The binder covers a surface of a DUF503 domain-containing protein from a Syntrophomonadaceae bacterium where a helix lies beside a β-strand. The helix presents polar and nonpolar side chains, while the strand offers aromatic rings, acidic groups and a backbone available for hydrogen bonding. The binder is a nanobody of 126 residues, numbered sequentially along its chain rather than by an antibody scheme.

Target sequence: MLILYGTIEIFMPYSNSLKAKRKIVNSLVDRLRKRVNLSISEVDYHDLWQRSLIGFAIVNSNQKELEKYVTYINDTLFNYFSDIEITAFDYDIISIENN

Starting design: QVQLQESGGGLVQAGGSLTLSCAVSGLTDSISTLGWFRQAPGKEREFVAAILTITGLAYYTDSVKGRFTISRDNAKNTVFLQMNSLKPEDTAVYYCAAADRGSVSPDLKVSDLDYWGQGTQVTVSS

A model of the two together, with the target as the first chain:
């Protein structure tokens, strides 16, 4: 069993309120969730107008499929969310054996 | 068992350019981060640039943005650092580094990397 997990930190230079930030983050989370069966949510910086840390996790049996999801997450942010900047991207793919 | 071998260091005049190369060999299928660090005499090893192997997302320390470019040749398992507009303060030993995890940020630390090369000297004269 393979698990992809990670975080993405984003900067939203044009977000001028918590309401504006939450709208952007919710739109991002909703778009990713519709196309990929992943767990995803904001995990830090909840009270900051211009920063968010977004955590995600995906279970699969195929490492190449998980690698495609890393690419998909990156490309979705660049292609559909032009008003945000990715300031950090961290992930790992781990193998867990059934005992 | 990942091995990293830097090349392309040398002496260059200020304002000049230099390309560093790093050959990556061994069990490379797990490598998700490739990067460059540097260490000037009497200083700690510091982050220069890193790239995610899967996405090509690249990050640079502020002092090299716009002057240095990290890139990769997937077919040859080689990572490059193109250094333009070199300054005397760029003088350092440059290390190639890699990690099994994907990790890129302006704050990338020595402890975030799993594998290291032996380094190549870059000297920028005024």

Every structure here is predicted, and every effect is a computed assessment of the modelled interface rather than a measurement.

In the starting design, the binder's CDR3 runs along the target strand, with G102 and V104 pairing backbone to backbone with target Y91 and F89. In CDR2, L52, I54, T55 and L57 cover those aromatic residues and the nearby helix, and Y59 hydrogen bonds to the strand's backbone. S32 of CDR1 rests on target Y91. Each candidate is compared with the working design, the best so far, and mutated positions always belong to the binder.

S to R at position 32 is predicted to be neutral. The serine touches only target Y91, whereas arginine keeps that contact, reaches I93 and forms a salt bridge with D92. The added contacts bring no net gain, possibly because ordering a long, flexible side chain has its own cost. The starting design remains the working design.

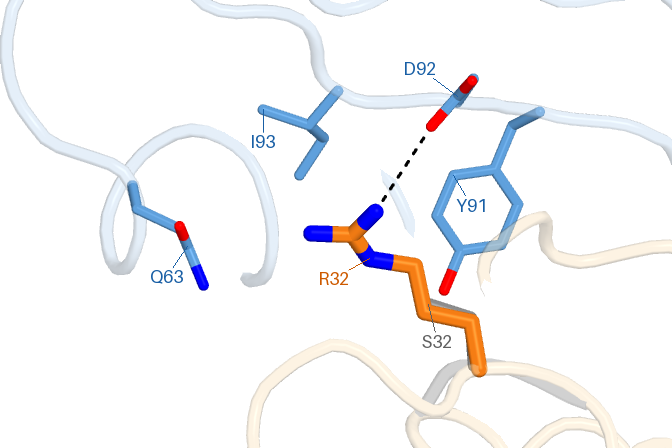
S to R at position 32 beside target Y91, D92 and I93, with the old side chain in gray, the new one in orange and target residues in blue. Dashes in these pictures mark polar contacts in a single prediction; the text counts only contacts that most of the models share.

G to F at position 102 underperforms badly in silico. Glycine here makes a backbone hydrogen bond with target Y91, and with phenylalanine the complex can no longer be modelled with confidence. A bulky ring probably does not fit where the two backbones approach, or the loop may need a conformation that glycine adopts more easily. Glycine stays.

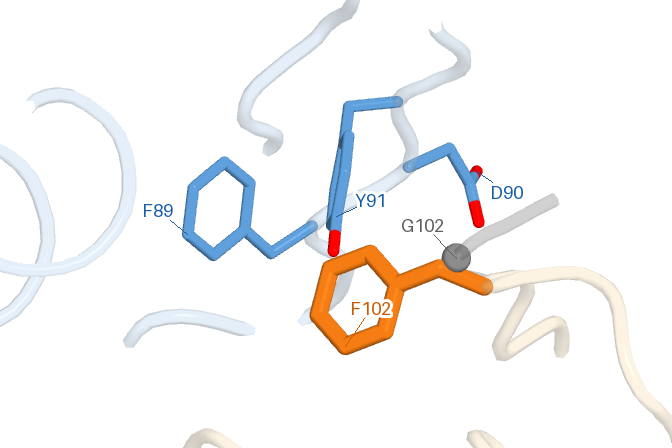
G to F at position 102, with target F89, D90 and Y91.

The next candidate combines L to D at position 52 with R to S at position 101, and is predicted to be strongly deleterious. In the working design, L52 lies against target F89 and Y91, and R101 against target D92. The candidate has no reliable binding arrangement and is dropped. Placing a carboxylate against aromatic rings could be costly, as could removing a positive side chain beside an aspartate, but the effects cannot be separated.

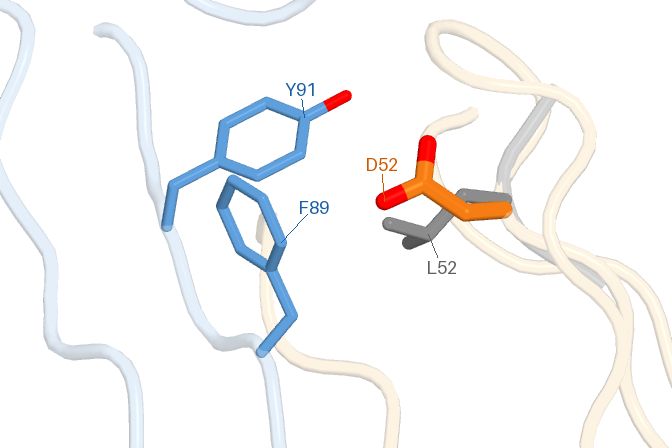
L to D at position 52 near target F89 and Y91, with the candidate laid onto the earlier design's pose.

Together, S to A at position 32 and L to F at position 57 leave the predicted result about level. Alanine only grazes target Y91. At position 57, leucine's contacts with target F78 and F89 give way to a ring lying on I86, A88 and F89. This looks like an exchange of one patch of packing for another, and neither mutation is kept.

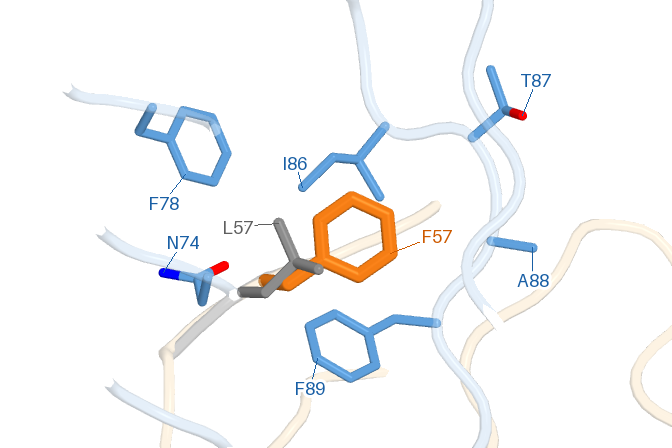
L to F at position 57, with target F78, I86, A88 and F89.

V in place of L at position 57 underperforms in silico. The shorter side chain loses target F78 and F89 and merely brushes N74. Valine is still hydrophobic, but it apparently lacks the reach to cover the aromatic surface, so leucine is retained.

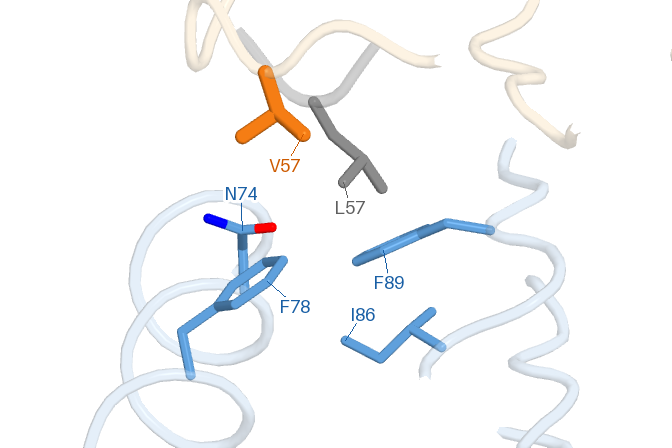
L to V at position 57, with target N74, F78 and F89.

I to L at position 54 is predicted to be beneficial. Isoleucine contacts target E67 and Y91. Leucine keeps both and adds V70, while its backbone hydrogen bonds to target T71. The two side chains are the same size, so moving the branch one carbon farther from the backbone probably lets the loop settle better against the helix. This candidate becomes the working design.

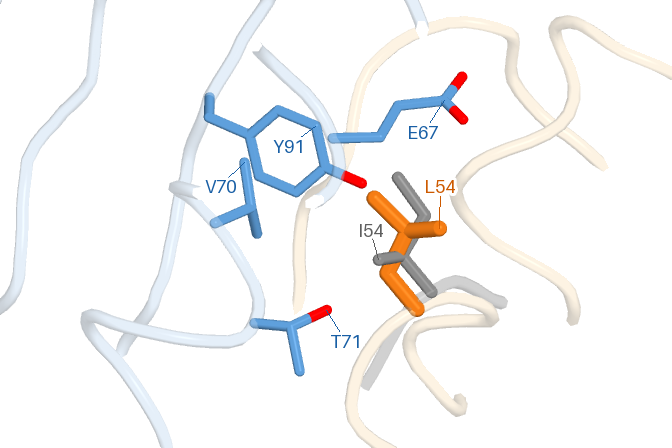
I to L at position 54, with target E67, V70, T71 and Y91.

For L to Y at position 52, the predicted effect is strongly deleterious. Leucine sits against target F89 and Y91, and the tyrosine candidate cannot be placed on the target with any certainty. An aromatic residue might seem a natural partner for those rings, but the space may be too tight for a larger, rigid side chain with a polar tip. Leucine stays.

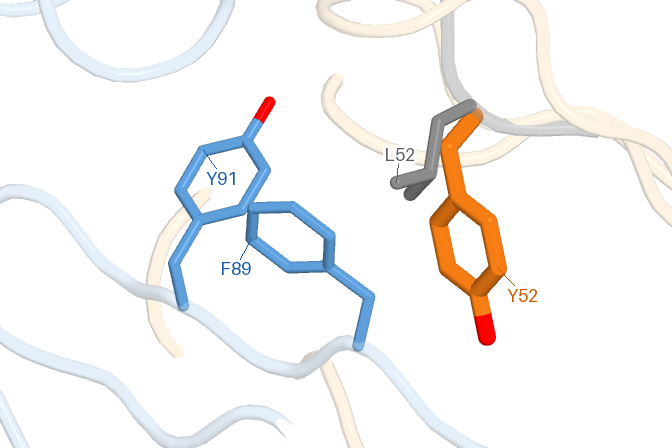
L to Y at position 52 near target F89 and Y91, with the candidate overlaid on the earlier design's pose.

T to I at position 55 makes no appreciable difference in silico. Threonine touches V70 and N74 on the target helix, and isoleucine extends this to T71 and to F89 on the strand. The larger nonpolar side chain is accommodated, but the contacts do not explain why it gains nothing. The working design keeps threonine.

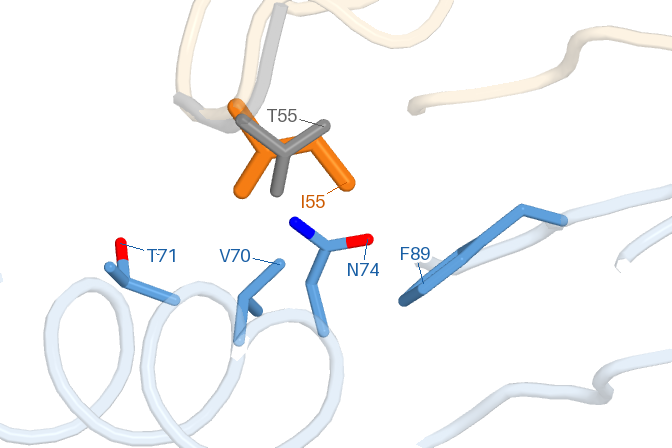
T to I at position 55, with target V70, T71, N74 and F89.

L to G at position 54 underperforms by a wide margin in silico. It removes the side chain that covers target E67, V70 and Y91, and the predicted complex becomes unreliable. Lost packing and a more flexible CDR2 are both plausible causes. The mutation is discarded.

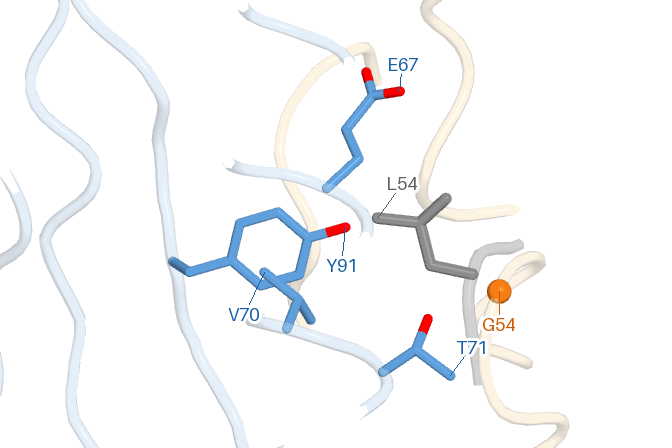
L to G at position 54, with target E67, V70, T71 and Y91.

A candidate with D to N at position 100 and D to R at position 107 outperforms the working design in silico. Neither aspartate has a steady contact with the target, nor does N100. R107, however, forms a salt bridge with target E9, although it also comes near the like charge of target R51. Elsewhere, binder L57 picks up target I86, and binder S105 loosens from target A88.

The salt bridge is an appealing explanation, but removing two negative charges may also help against an acidic surface, and neither mutation is tested alone. Both are carried forward.

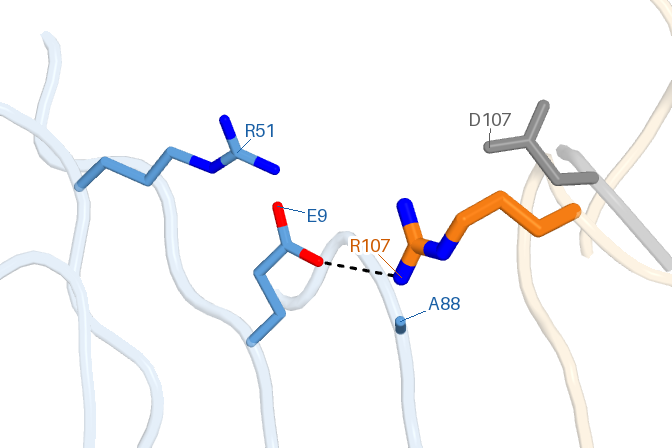
D to R at position 107, with target E9, R51 and A88.

L to V at position 52, paired with P to T at position 106, is predicted to be highly deleterious. L52 normally covers target F89 and Y91, while P106 only skims T87 and A88. No trustworthy complex emerges for the pair. Valine may be too short for the aromatic patch, or CDR3 may rely on proline's rigidity. The cause is unresolved, and both original residues remain.

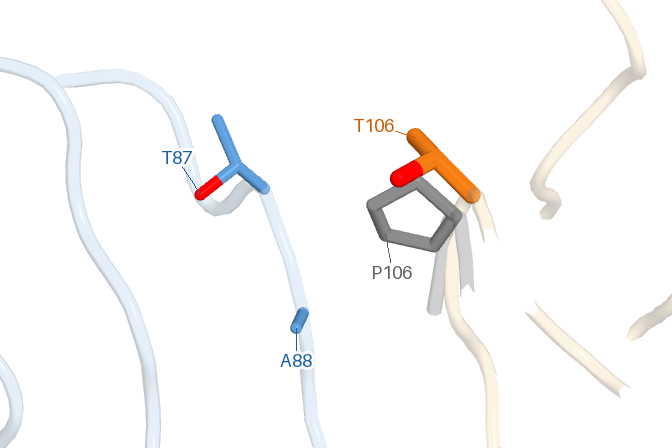
P to T at position 106 near target T87 and A88, with the candidate superimposed on the earlier design's pose.

S to V at position 105 falls far behind the working design in silico. Serine makes only glancing contact with target T87, A88 and D90, yet with valine the binder's placement becomes uncertain. Such light contacts do not explain so large an effect, though a small polar residue may suit the shape of the loop. Serine is kept.

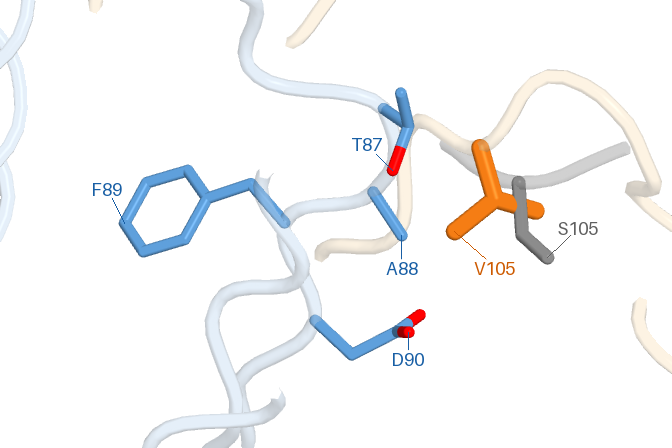
S to V at position 105, with target T87, A88, F89 and D90.

S to R at position 32, now on the updated working design, is predicted to be neutral. Here serine both touches target Y91 and hydrogen bonds to it. Arginine gives up that bond for packing on I93 and a salt bridge with D92, still touching Y91. Binder Y59 gains a hydrogen bond to the backbone of target T87, while binder L57 loses target I86. Gains and losses seem to balance, and the mutation is not adopted.

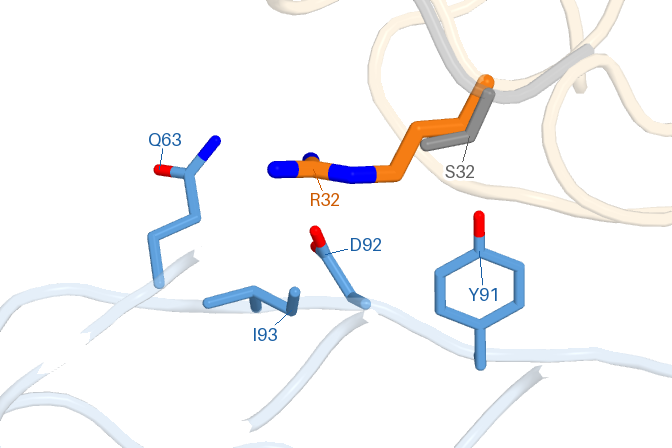
S to R at position 32, with target Y91, D92 and I93.

With S to P at position 32 and L to F at position 57, the candidate performs about as well as the working design in silico. Proline loses the hydrogen bond to target Y91 and hardly reaches the ring. Phenylalanine keeps leucine's contacts with target I86 and F89 and adds T87 and A88. Binder S105 regains target A88, but binder L54 loses target Y91. Broader coverage in one place may offset thinner coverage in another, and the working design is unchanged.

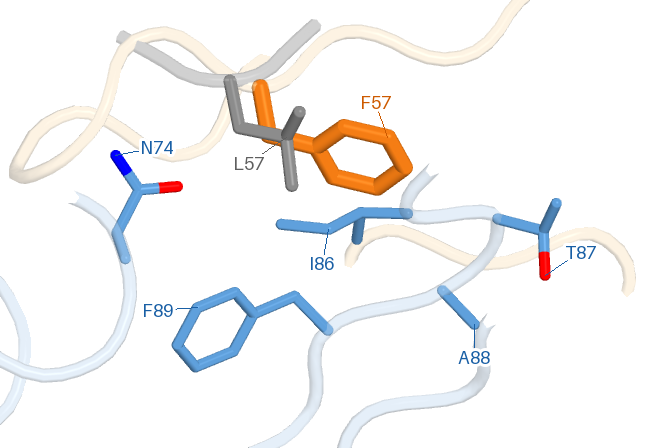
L to F at position 57, with target I86, T87, A88 and F89.

L to I at position 57 together with V to I at position 104 is predicted to be strongly deleterious. Residue 57 shifts from target I86 toward N74 and F78 while still touching F89. I104, like valine, packs against target F89 and pairs with its backbone. These modest changes do not account for the size of the drop. Isoleucine shares valine's branching next to the backbone, which may be awkward at position 57, but either mutation could be responsible. Neither is kept.

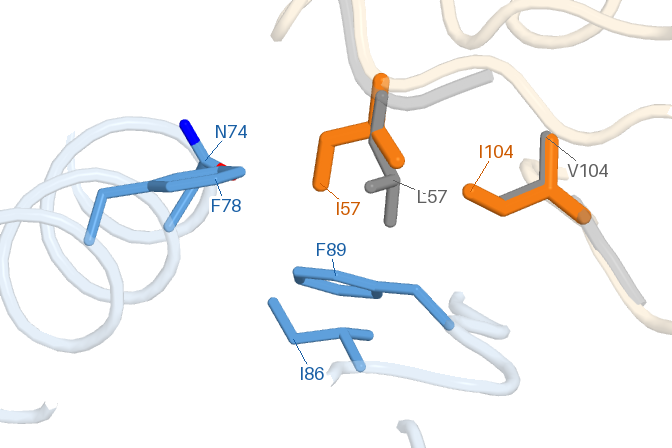
L to I at position 57 and V to I at position 104, with target N74, F78, I86 and F89.

Combining S to I at position 32 with R to V at position 101 underperforms severely in silico. The mutations remove the hydroxyl that bonds to target Y91 and the arginine that lies on target D92, and the modelled complex is no longer dependable. Other candidates lose that hydroxyl without a net penalty, so suspicion falls on position 101, although isoleucine may also fit poorly at 32. The pair is rejected.

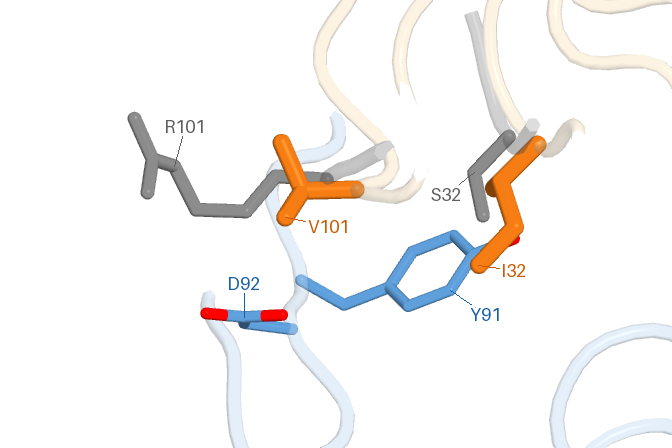
R to V at position 101 and S to I at position 32, with target Y91 and D92.

S to I at position 103 plus S to V at position 105 is predicted to be deleterious. Isoleucine cannot make the hydrogen bond from S103 to target D90, and it only brushes F89 and D90. V105 settles on target A88, so valine here does not always prevent a defined complex. Farther away, binder S32 loses its hydrogen bond to target Y91, and binder L52 loses both F89 and Y91, suggesting that the disturbance spreads beyond CDR3. Both serines stay.

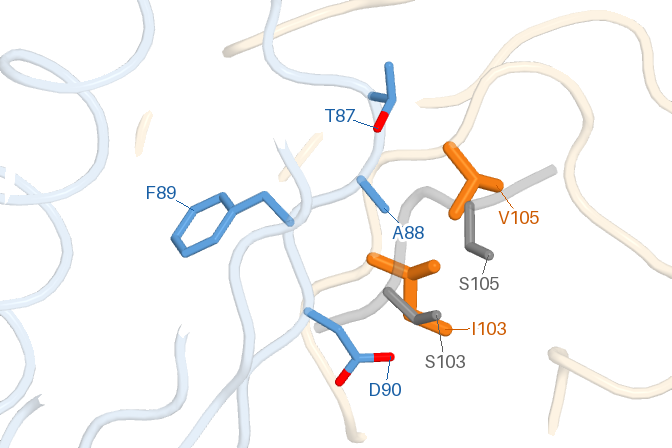
S to V at position 105 and S to I at position 103, with target T87, A88, F89 and D90.

L to F at position 54 underperforms in silico. Phenylalanine keeps the contact with target E67 and the backbone hydrogen bond to T71, but loses V70 and Y91. The flat ring apparently cannot nestle between helix and strand as leucine does. Together with the isoleucine and glycine results, this suggests that shape matters here as well as size. Leucine is retained.

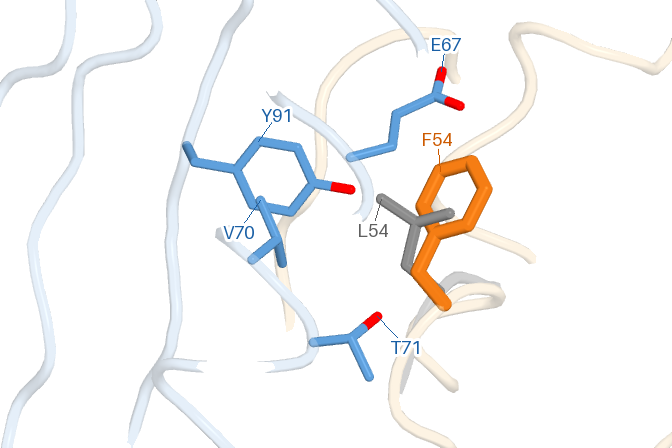
L to F at position 54, with target E67, V70, T71 and Y91.

S to K at position 32 combined with T to I at position 55 is predicted to be beneficial. Lysine trades serine's hydrogen bond for a salt bridge with target D92 and packs along Y91 and I93. Isoleucine adds target T71 and F89 to threonine's contacts with V70 and N74. Meanwhile, binder L54 loses target Y91 and binder L57 loses target I86.

I55 alone is neutral on an earlier working design, and lysine is never tested alone, so the gain belongs to the pair. It may come from joining charge complementarity on the strand with fuller packing on the helix. Both mutations are kept.

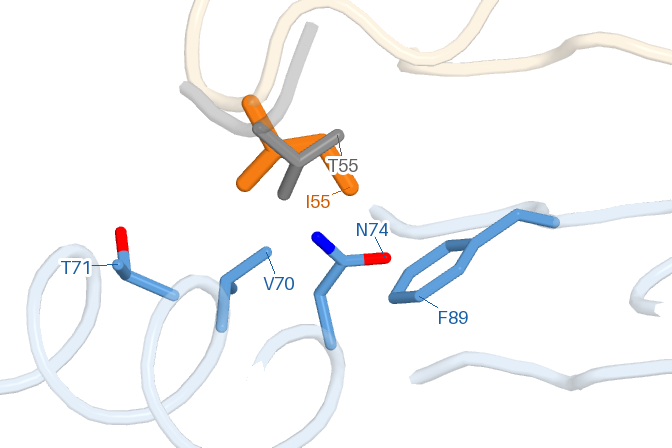
T to I at position 55, with target V70, T71, N74 and F89.

This candidate is the best design overall. It differs from the start by K32, L54, I55, N100 and R107, outperforms it by a wide margin in silico, and has a confidently predicted interface.

Final design: QVQLQESGGGLVQAGGSLTLSCAVSGLTDSIKTLGWFRQAPGKEREFVAAILTLIGLAYYTDSVKGRFTISRDNAKNTVFLQMNSLKPEDTAVYYCAAANRGSVSPRLKVSDLDYWGQGTQVTVSS

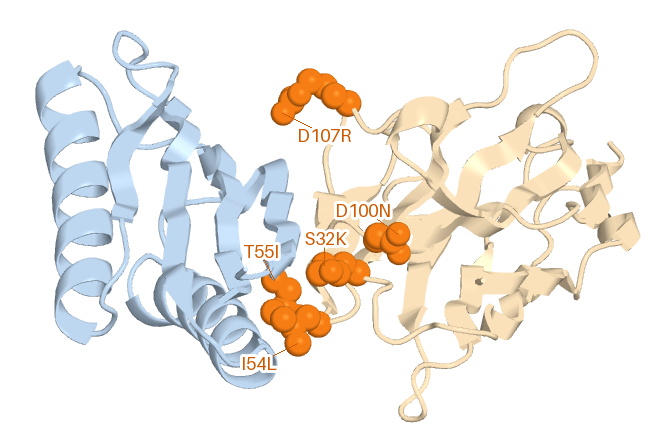
The whole final complex, with the target in pale blue, the binder in pale orange and the side chains that differ from the start as orange spheres.

Against this target, the predictions favor a CDR3 that pairs with the strand at target F89 and Y91. That means keeping binder G102 and V104, with serine at 103 to hydrogen bond to target D90 and serine at 105. Across target F89, Y91 and the adjacent helix, they favor well-fitted aliphatic side chains: leucine at binder positions 52, 54 and 57, and isoleucine at 55 when accompanied by K32. Phenylalanine appears tolerable at 57, though it is seen only in paired mutations.

Around this nonpolar patch, the predictions favor positive side chains near the target's acids, with binder K32 and R101 at D92 and binder R107 at E9, alongside an uncharged N100. The evidence for these comes from combinations, and a new salt bridge does not guarantee a gain, as arginine at 32 shows.

The mutations to avoid, on these predictions, are aromatic rings at binder positions 52, 54 and 102, glycine at 54, and valine at 57 or 105. Replacing R101, S103, V104 or P106 also deserves caution, since each such candidate underperforms in silico, though always with a second mutation present.